An antibody Fv against a Streptomyces ANTAR domain-containing protein

The site on this Streptomyces ANTAR domain-containing protein posed a problem in polar recognition. Its largely helical surface mixed acids, bases and amides, groups that are costly to take out of water unless a binder supplies suitable partners.

Target sequence: MMTTSRAQRPLPVDGRDDVVARLERENAQLRQAVDSHATVDQAIGVLVAVHRLEPAAGFEVLREVSQHTNTRLHTVAETVLSWAAGKDRLPPPVDQELKAAMKRRLDAGNGMDQPG

Starting Fv: VH: QVQLVESGGGVVRPGRSLRLSCAASGFTFSGYEMNWVRQAPGKGLEWVAYINDDAYVTYYRDSVKGRFTISRDDSKNTLYLQMNSLRTEDTAVYYCARGEYDYEDDYYPEHYMGVWGLGTTVTVSS VL: DIVMTQSPLSLSVTPGEPASISCRSSQSLLNNDGDAFLDWYLQKPGHSPQLLIYLASKRFSGVPDRFSGSGSGTEYTLKISRVEAEDVGVYYCMQSIQPQRTFGQGTKLEIK

Nothing was measured in a laboratory; the structures and the effects were all computed. Numbering runs sequentially along each chain, not by an antibody scheme. Each mutant was compared with the parent sequence, meaning the best design up to that point.

1. Once heavy-chain Asp106→Lys + light-chain Phe37→Ser was introduced, the Fv was predicted to bind more weakly. The aspartate, in CDR-H3, had rested against target His74, and the CDR-L1 phenylalanine against target Asn70. The mutant could not be placed reliably, and neither replacement could be blamed alone.

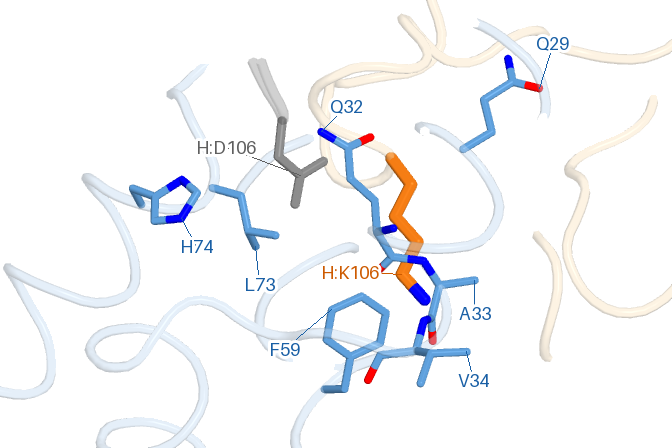
Heavy-chain Asp106→Lys on the earlier pose, with the old side chain gray, the new one orange and target residues, including Leu73 and His74, blue. The close-ups each come from a single predicted structure, whose polar contacts are dashed; the discussion ignores those that don't recur across predictions.

2. For heavy-chain His111→Pro, the computed effect on binding was unfavorable. This CDR-H3 histidine had made no lasting target contact, and the mutant gave no trustworthy pose. Proline restricts the backbone and removes its amide hydrogen, so it may have distorted the loop.

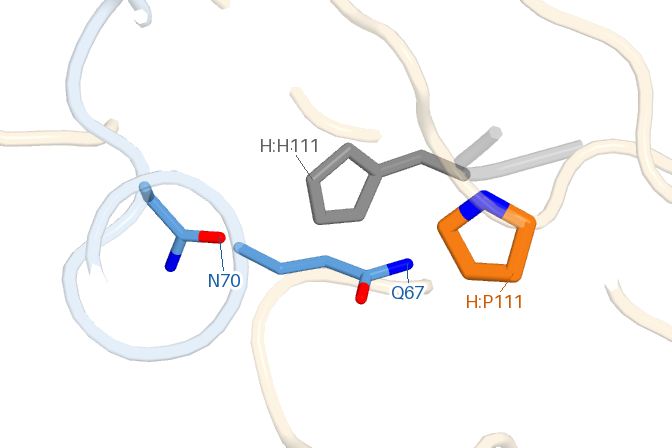
Heavy-chain His111→Pro on the earlier pose, with target Gln67 and Asn70.

3. Heavy-chain Tyr103→Phe + Asp106→Asn had essentially no effect on predicted binding. The ring lost a glancing contact with target Gln29, and the asparagine only brushed the target where aspartate had packed against His74. The pose shifted, and contacts gained with target Arg63 and Gln67 perhaps offset losses elsewhere.

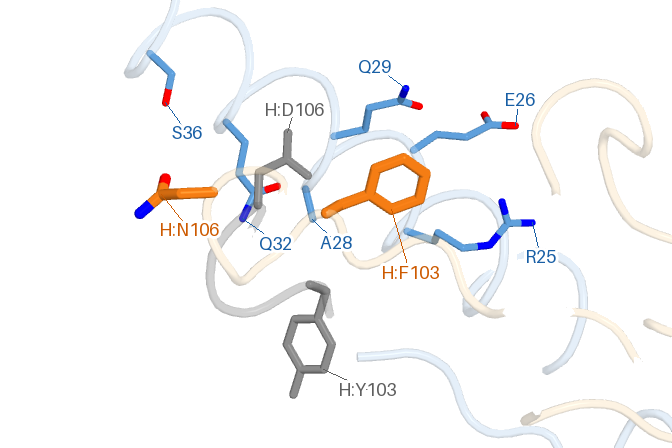
Heavy-chain Tyr103→Phe + Asp106→Asn in the new pose, with target Gln29, Gln32 and Ser36.

4. The heavy-chain Glu110→Gly + His111→Asp mutant was assessed next, and its modelled binding was weaker than that of the parent sequence. It removed a salt bridge to target Arg63 and put an acid at the adjacent CDR-H3 position. No dependable pose emerged to show which mattered.

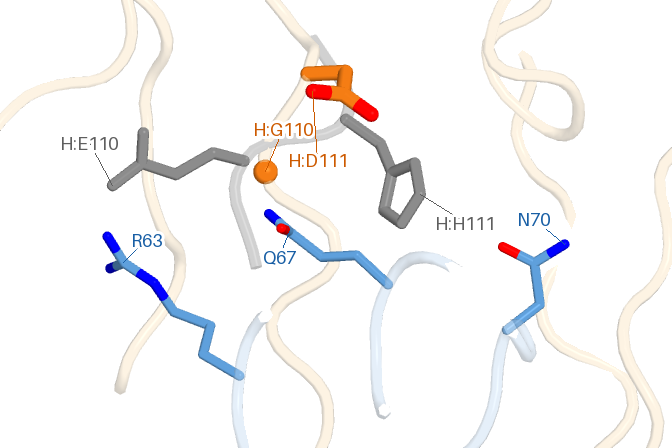
Heavy-chain Glu110→Gly + His111→Asp, with target Arg63, Gln67 and Asn70.

5. Within the light chain, Asp35→Gln + Phe37→Ser decreased predicted affinity and left the pose uncertain. Neutral glutamine could not reproduce the salt bridge to target Arg72, and serine lacked the ring that had covered target Asn70. Both mutants carrying this serine had fared worse, though neither tested it alone.

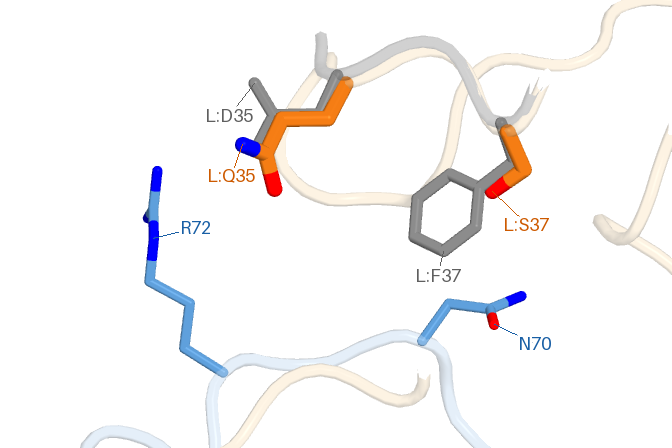
Light-chain Asp35→Gln + Phe37→Ser on the earlier pose, with target Asn70 and Arg72.

6. With light-chain Phe60→Trp in place, the Fv was predicted to bind neither more tightly nor more weakly. Neither ring at this CDR-L2 position engaged the target consistently, which probably explained why the extra bulk was tolerated.

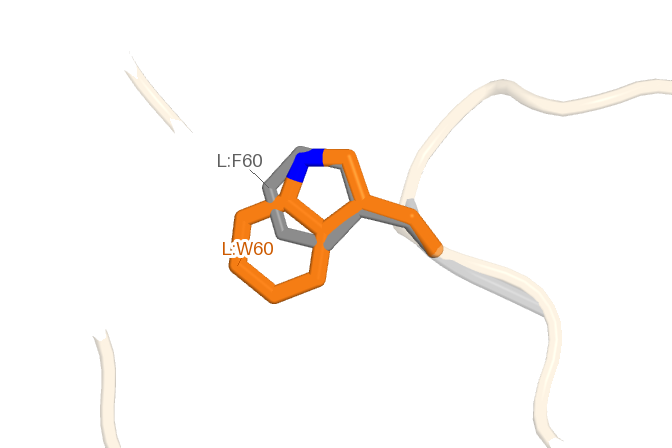
Light-chain Phe60→Trp in the new pose, with no target residue near enough to draw.

7. The expected effect of heavy-chain Tyr101→Lys on binding was unfavorable. The tyrosine had only grazed target Arg63, and the mutant could not be positioned with confidence, so contacts explained little. Lysine may have repelled that arginine or deprived CDR-H3 of a supporting ring.

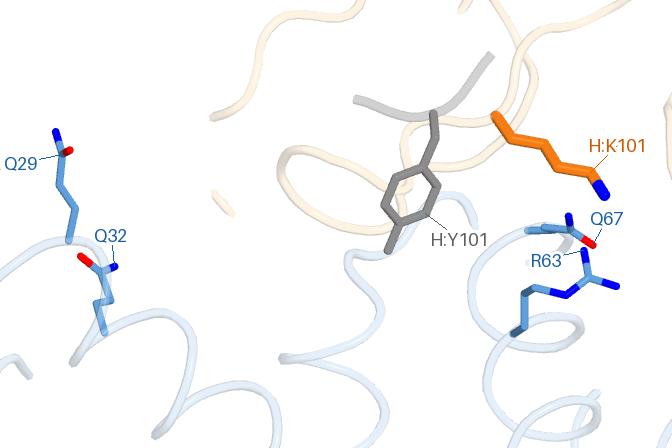
Heavy-chain Tyr101→Lys, with target Gln29, Gln32, Arg63 and Gln67.

8. Heavy-chain Asp53→Arg improved predicted binding. The CDR-H2 aspartate had paired with target Arg63 but sat close to the like charge of target Glu60. Arginine reversed that arrangement, bridging to Glu60 while lying near Arg63, and packed against both and target Phe59. Since each residue faced one attraction and one repulsion, the added packing plausibly tipped the balance. This mutant became the parent sequence.

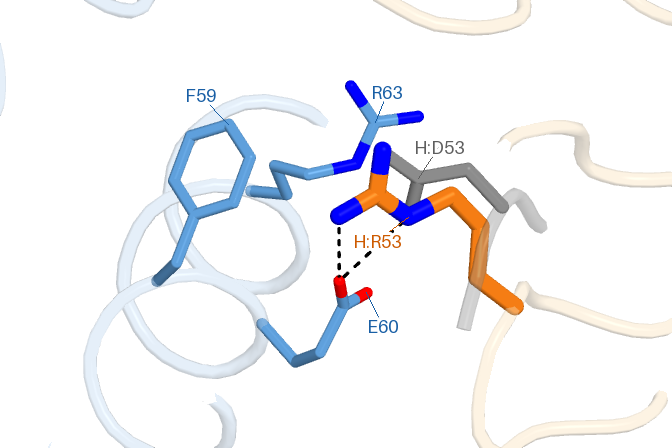
Heavy-chain Asp53→Arg, with target Phe59, Glu60 and Arg63.

9. For the heavy-chain Glu104→Asp + His111→Arg mutant, computed binding was stronger than that of the parent sequence. Shortening the acid lost only a faint contact with target Ala33. Arginine, unlike histidine, lay against target Gln67 and hydrogen-bonded to its backbone and to target Asn70. Those bonds offered a likely explanation, although the replacements were not separated. Both were carried forward.

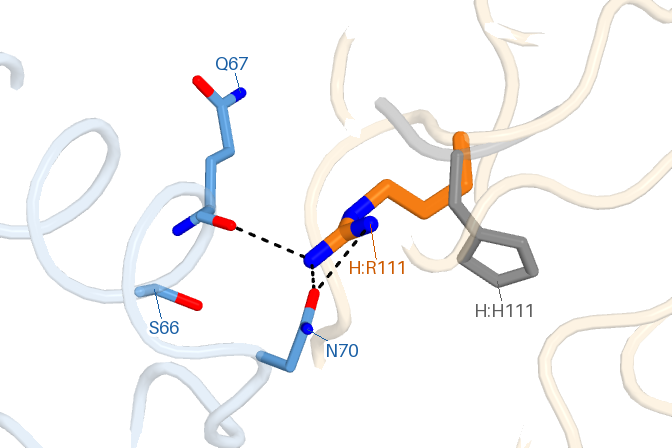
Heavy-chain His111→Arg, with target Ser66, Gln67 and Asn70.

10. Within the Fv, heavy-chain Pro109→Gly + light-chain Ile97→Val greatly decreased predicted affinity. The proline had nestled against target Arg63, Ser66 and Gln67, whereas glycine scarcely reached Gln67, and the pose moved. Valine preserved the CDR-L3 backbone hydrogen bond to target Asn70. Loss of the proline's packing and rigidity was therefore the likelier cause, though unproven.

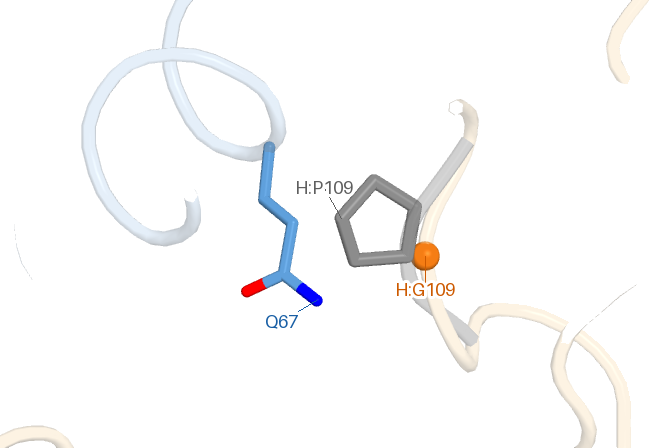
Heavy-chain Pro109→Gly in the new pose, with target Gln67.

11. Once heavy-chain Asn52→Ser + light-chain Asn31→Ser was introduced, modelled binding stayed about the same. The heavy-chain asparagine had merely skimmed target Glu64 and Arg105, and serine lost those contacts. The light-chain serine exchanged a hydrogen bond to the backbone of target Asn70 for packing against that residue, apparently at little cost.

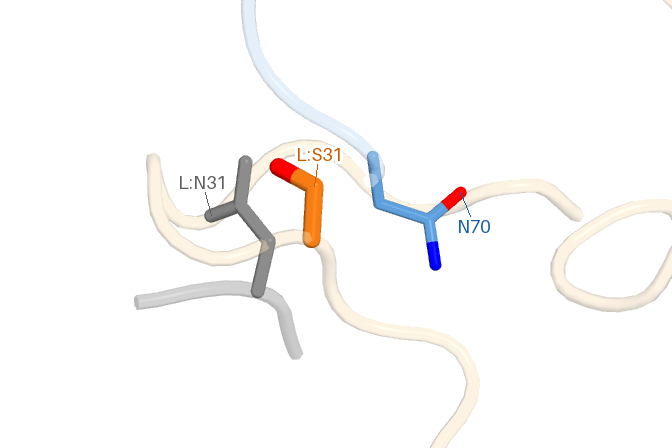
Light-chain Asn31→Ser, with target Asn70.

12. For light-chain Asp33→Glu, the predicted effect on binding was neutral. Both acids formed a salt bridge from CDR-L1 to target Arg72, whose flexible side chain presumably accommodated the extra methylene.

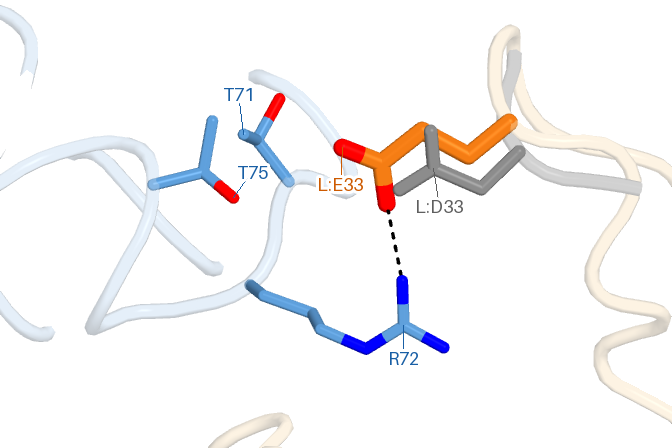
Light-chain Asp33→Glu, with target Thr71, Arg72 and Thr75.

13. Heavy-chain Tyr59→Phe + Asp106→Gly left computed binding essentially unchanged. Phenylalanine lost the hydrogen bond to target His68 but kept the ring contact, suggesting that the hydroxyl was dispensable. The aspartate, by now lying against target Arg72, gave way to a glycine with only marginal contacts.

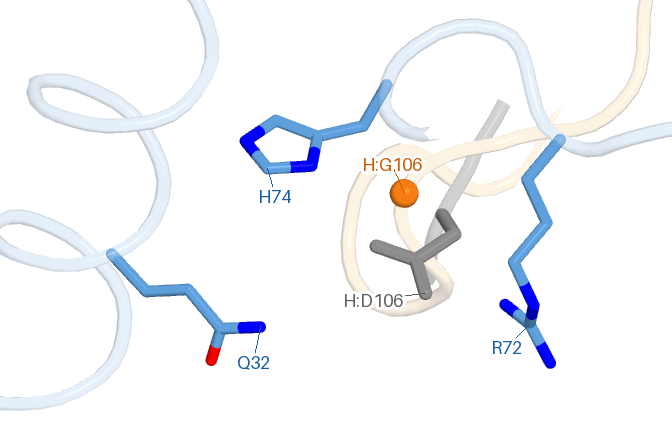
Heavy-chain Asp106→Gly, with target Gln32, Arg72 and His74.

14. The heavy-chain Tyr56→Arg + light-chain Asn31→Ile mutant was predicted to bind more weakly than the parent sequence. Arginine kept the tyrosine's contacts with target Arg105 and Ala108 but lost Arg104, and brought positive charge to a basic patch. Isoleucine could not maintain the hydrogen bond to target Asn70. Either might have caused the accompanying shift in pose, in which heavy-chain Glu33 and Glu110 lost their respective bonds to target Gln67 and Arg63.

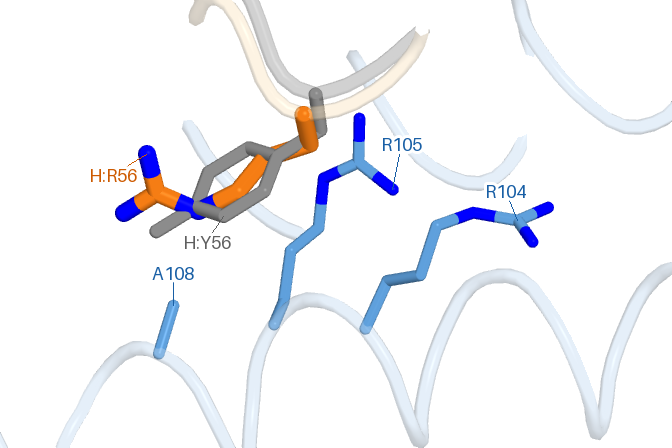
Heavy-chain Tyr56→Arg, with target Arg104, Arg105 and Ala108.

15. Within the heavy chain, Asp104→Glu + Glu110→Gly increased predicted affinity. The restored glutamate lightly touched target Gln29, Gln32 and Ala33. Glycine surrendered the salt bridge to target Arg63, but neighboring heavy-chain Pro109 gained a backbone hydrogen bond to target Gln67, perhaps because the loop could settle differently. The same glycine had appeared in mutant 4, so any benefit probably depended on its surroundings. Neither replacement was isolated, and both entered the parent sequence.

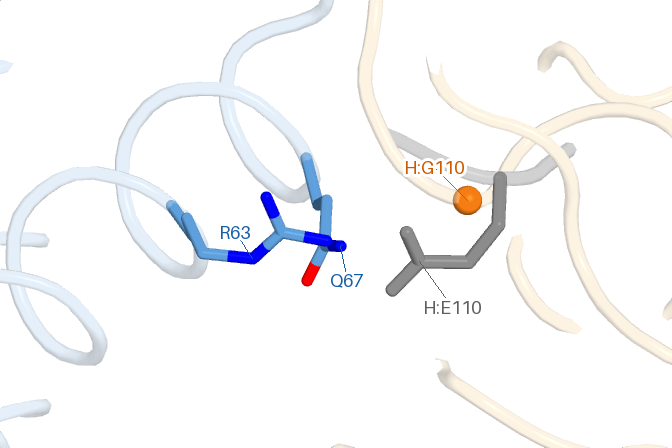
Heavy-chain Glu110→Gly, with target Arg63 and Gln67.

16. With heavy-chain Arg53→Tyr introduced, the Fv became a far weaker binder in the prediction. Tyrosine still lay against target Glu60 but lost the salt bridge and the packing against target Phe59 and Arg63. Bulk alone seemed no substitute for arginine's charge and reach.

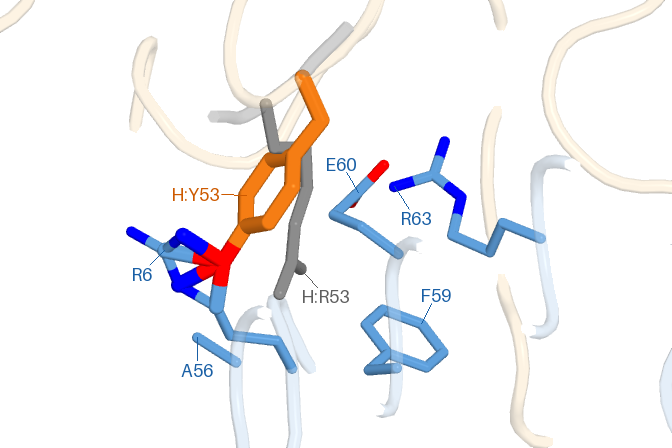
Heavy-chain Arg53→Tyr, with target Phe59, Glu60 and Arg63.

17. For heavy-chain Arg53→Lys + light-chain Phe37→Leu, the modelled effect on binding was strongly unfavorable. Lysine retained the bridge to target Glu60 but lost contact with target Phe59, while leucine still met target Asn70. Heavy-chain Asp54 also came near the like charge of target Glu64. These modest differences did not fully explain so large a loss or identify the replacement responsible.

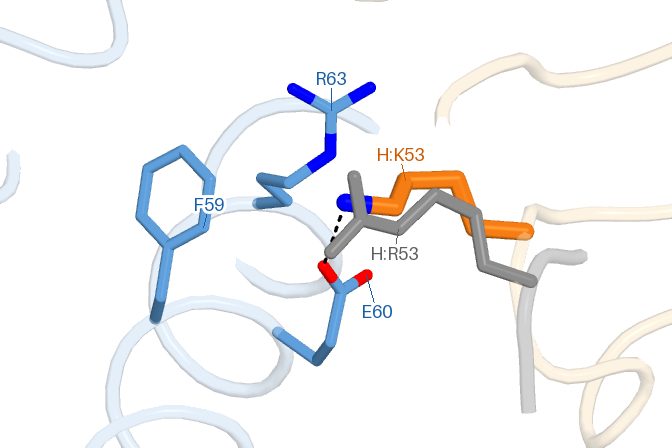
Heavy-chain Arg53→Lys, with target Phe59, Glu60 and Arg63.

The best design was mutant 15, which differed from the start by heavy-chain Asp53→Arg + Glu110→Gly + His111→Arg. It was predicted to bind far better than the starting Fv, with moderate confidence in its interface.

Final Fv: VH: QVQLVESGGGVVRPGRSLRLSCAASGFTFSGYEMNWVRQAPGKGLEWVAYINRDAYVTYYRDSVKGRFTISRDDSKNTLYLQMNSLRTEDTAVYYCARGEYDYEDDYYPGRYMGVWGLGTTVTVSS VL: DIVMTQSPLSLSVTPGEPASISCRSSQSLLNNDGDAFLDWYLQKPGHSPQLLIYLASKRFSGVPDRFSGSGSGTEYTLKISRVEAEDVGVYYCMQSIQPQRTFGQGTKLEIK

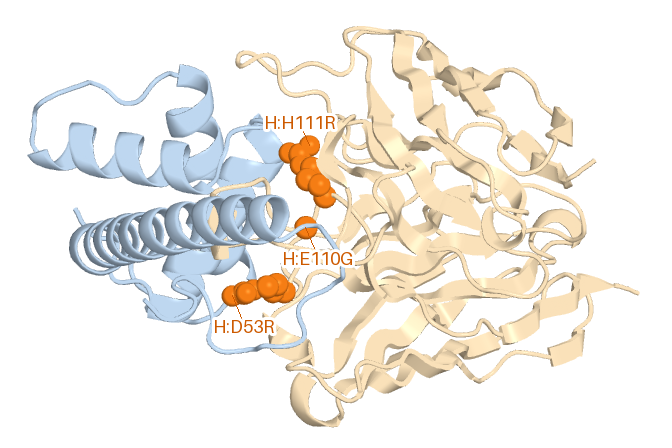
The final complex, with the target pale blue, the binder pale orange and side chains that differ from the start as orange spheres.

The predictions most clearly favored arginine at heavy-chain position 53, pairing with target Glu60 and packing against Phe59 and Arg63. In CDR-H3 they favored heavy-chain Pro109, Gly110 and Arg111 together, providing packing and hydrogen bonds along the target from Arg63 to Asn70. The favored interface also kept aromatic rings at heavy-chain positions 56, 59 and 108 and light-chain position 37, and acids at light-chain positions 33 and 35 facing target Arg72. Heavy-chain Tyr53, Lys101 and Pro111 were each disfavored alone. Heavy-chain Gly109, Arg56 and Lys53, and loss of the light-chain Phe37 ring, also looked best avoided, although that evidence came only from paired replacements.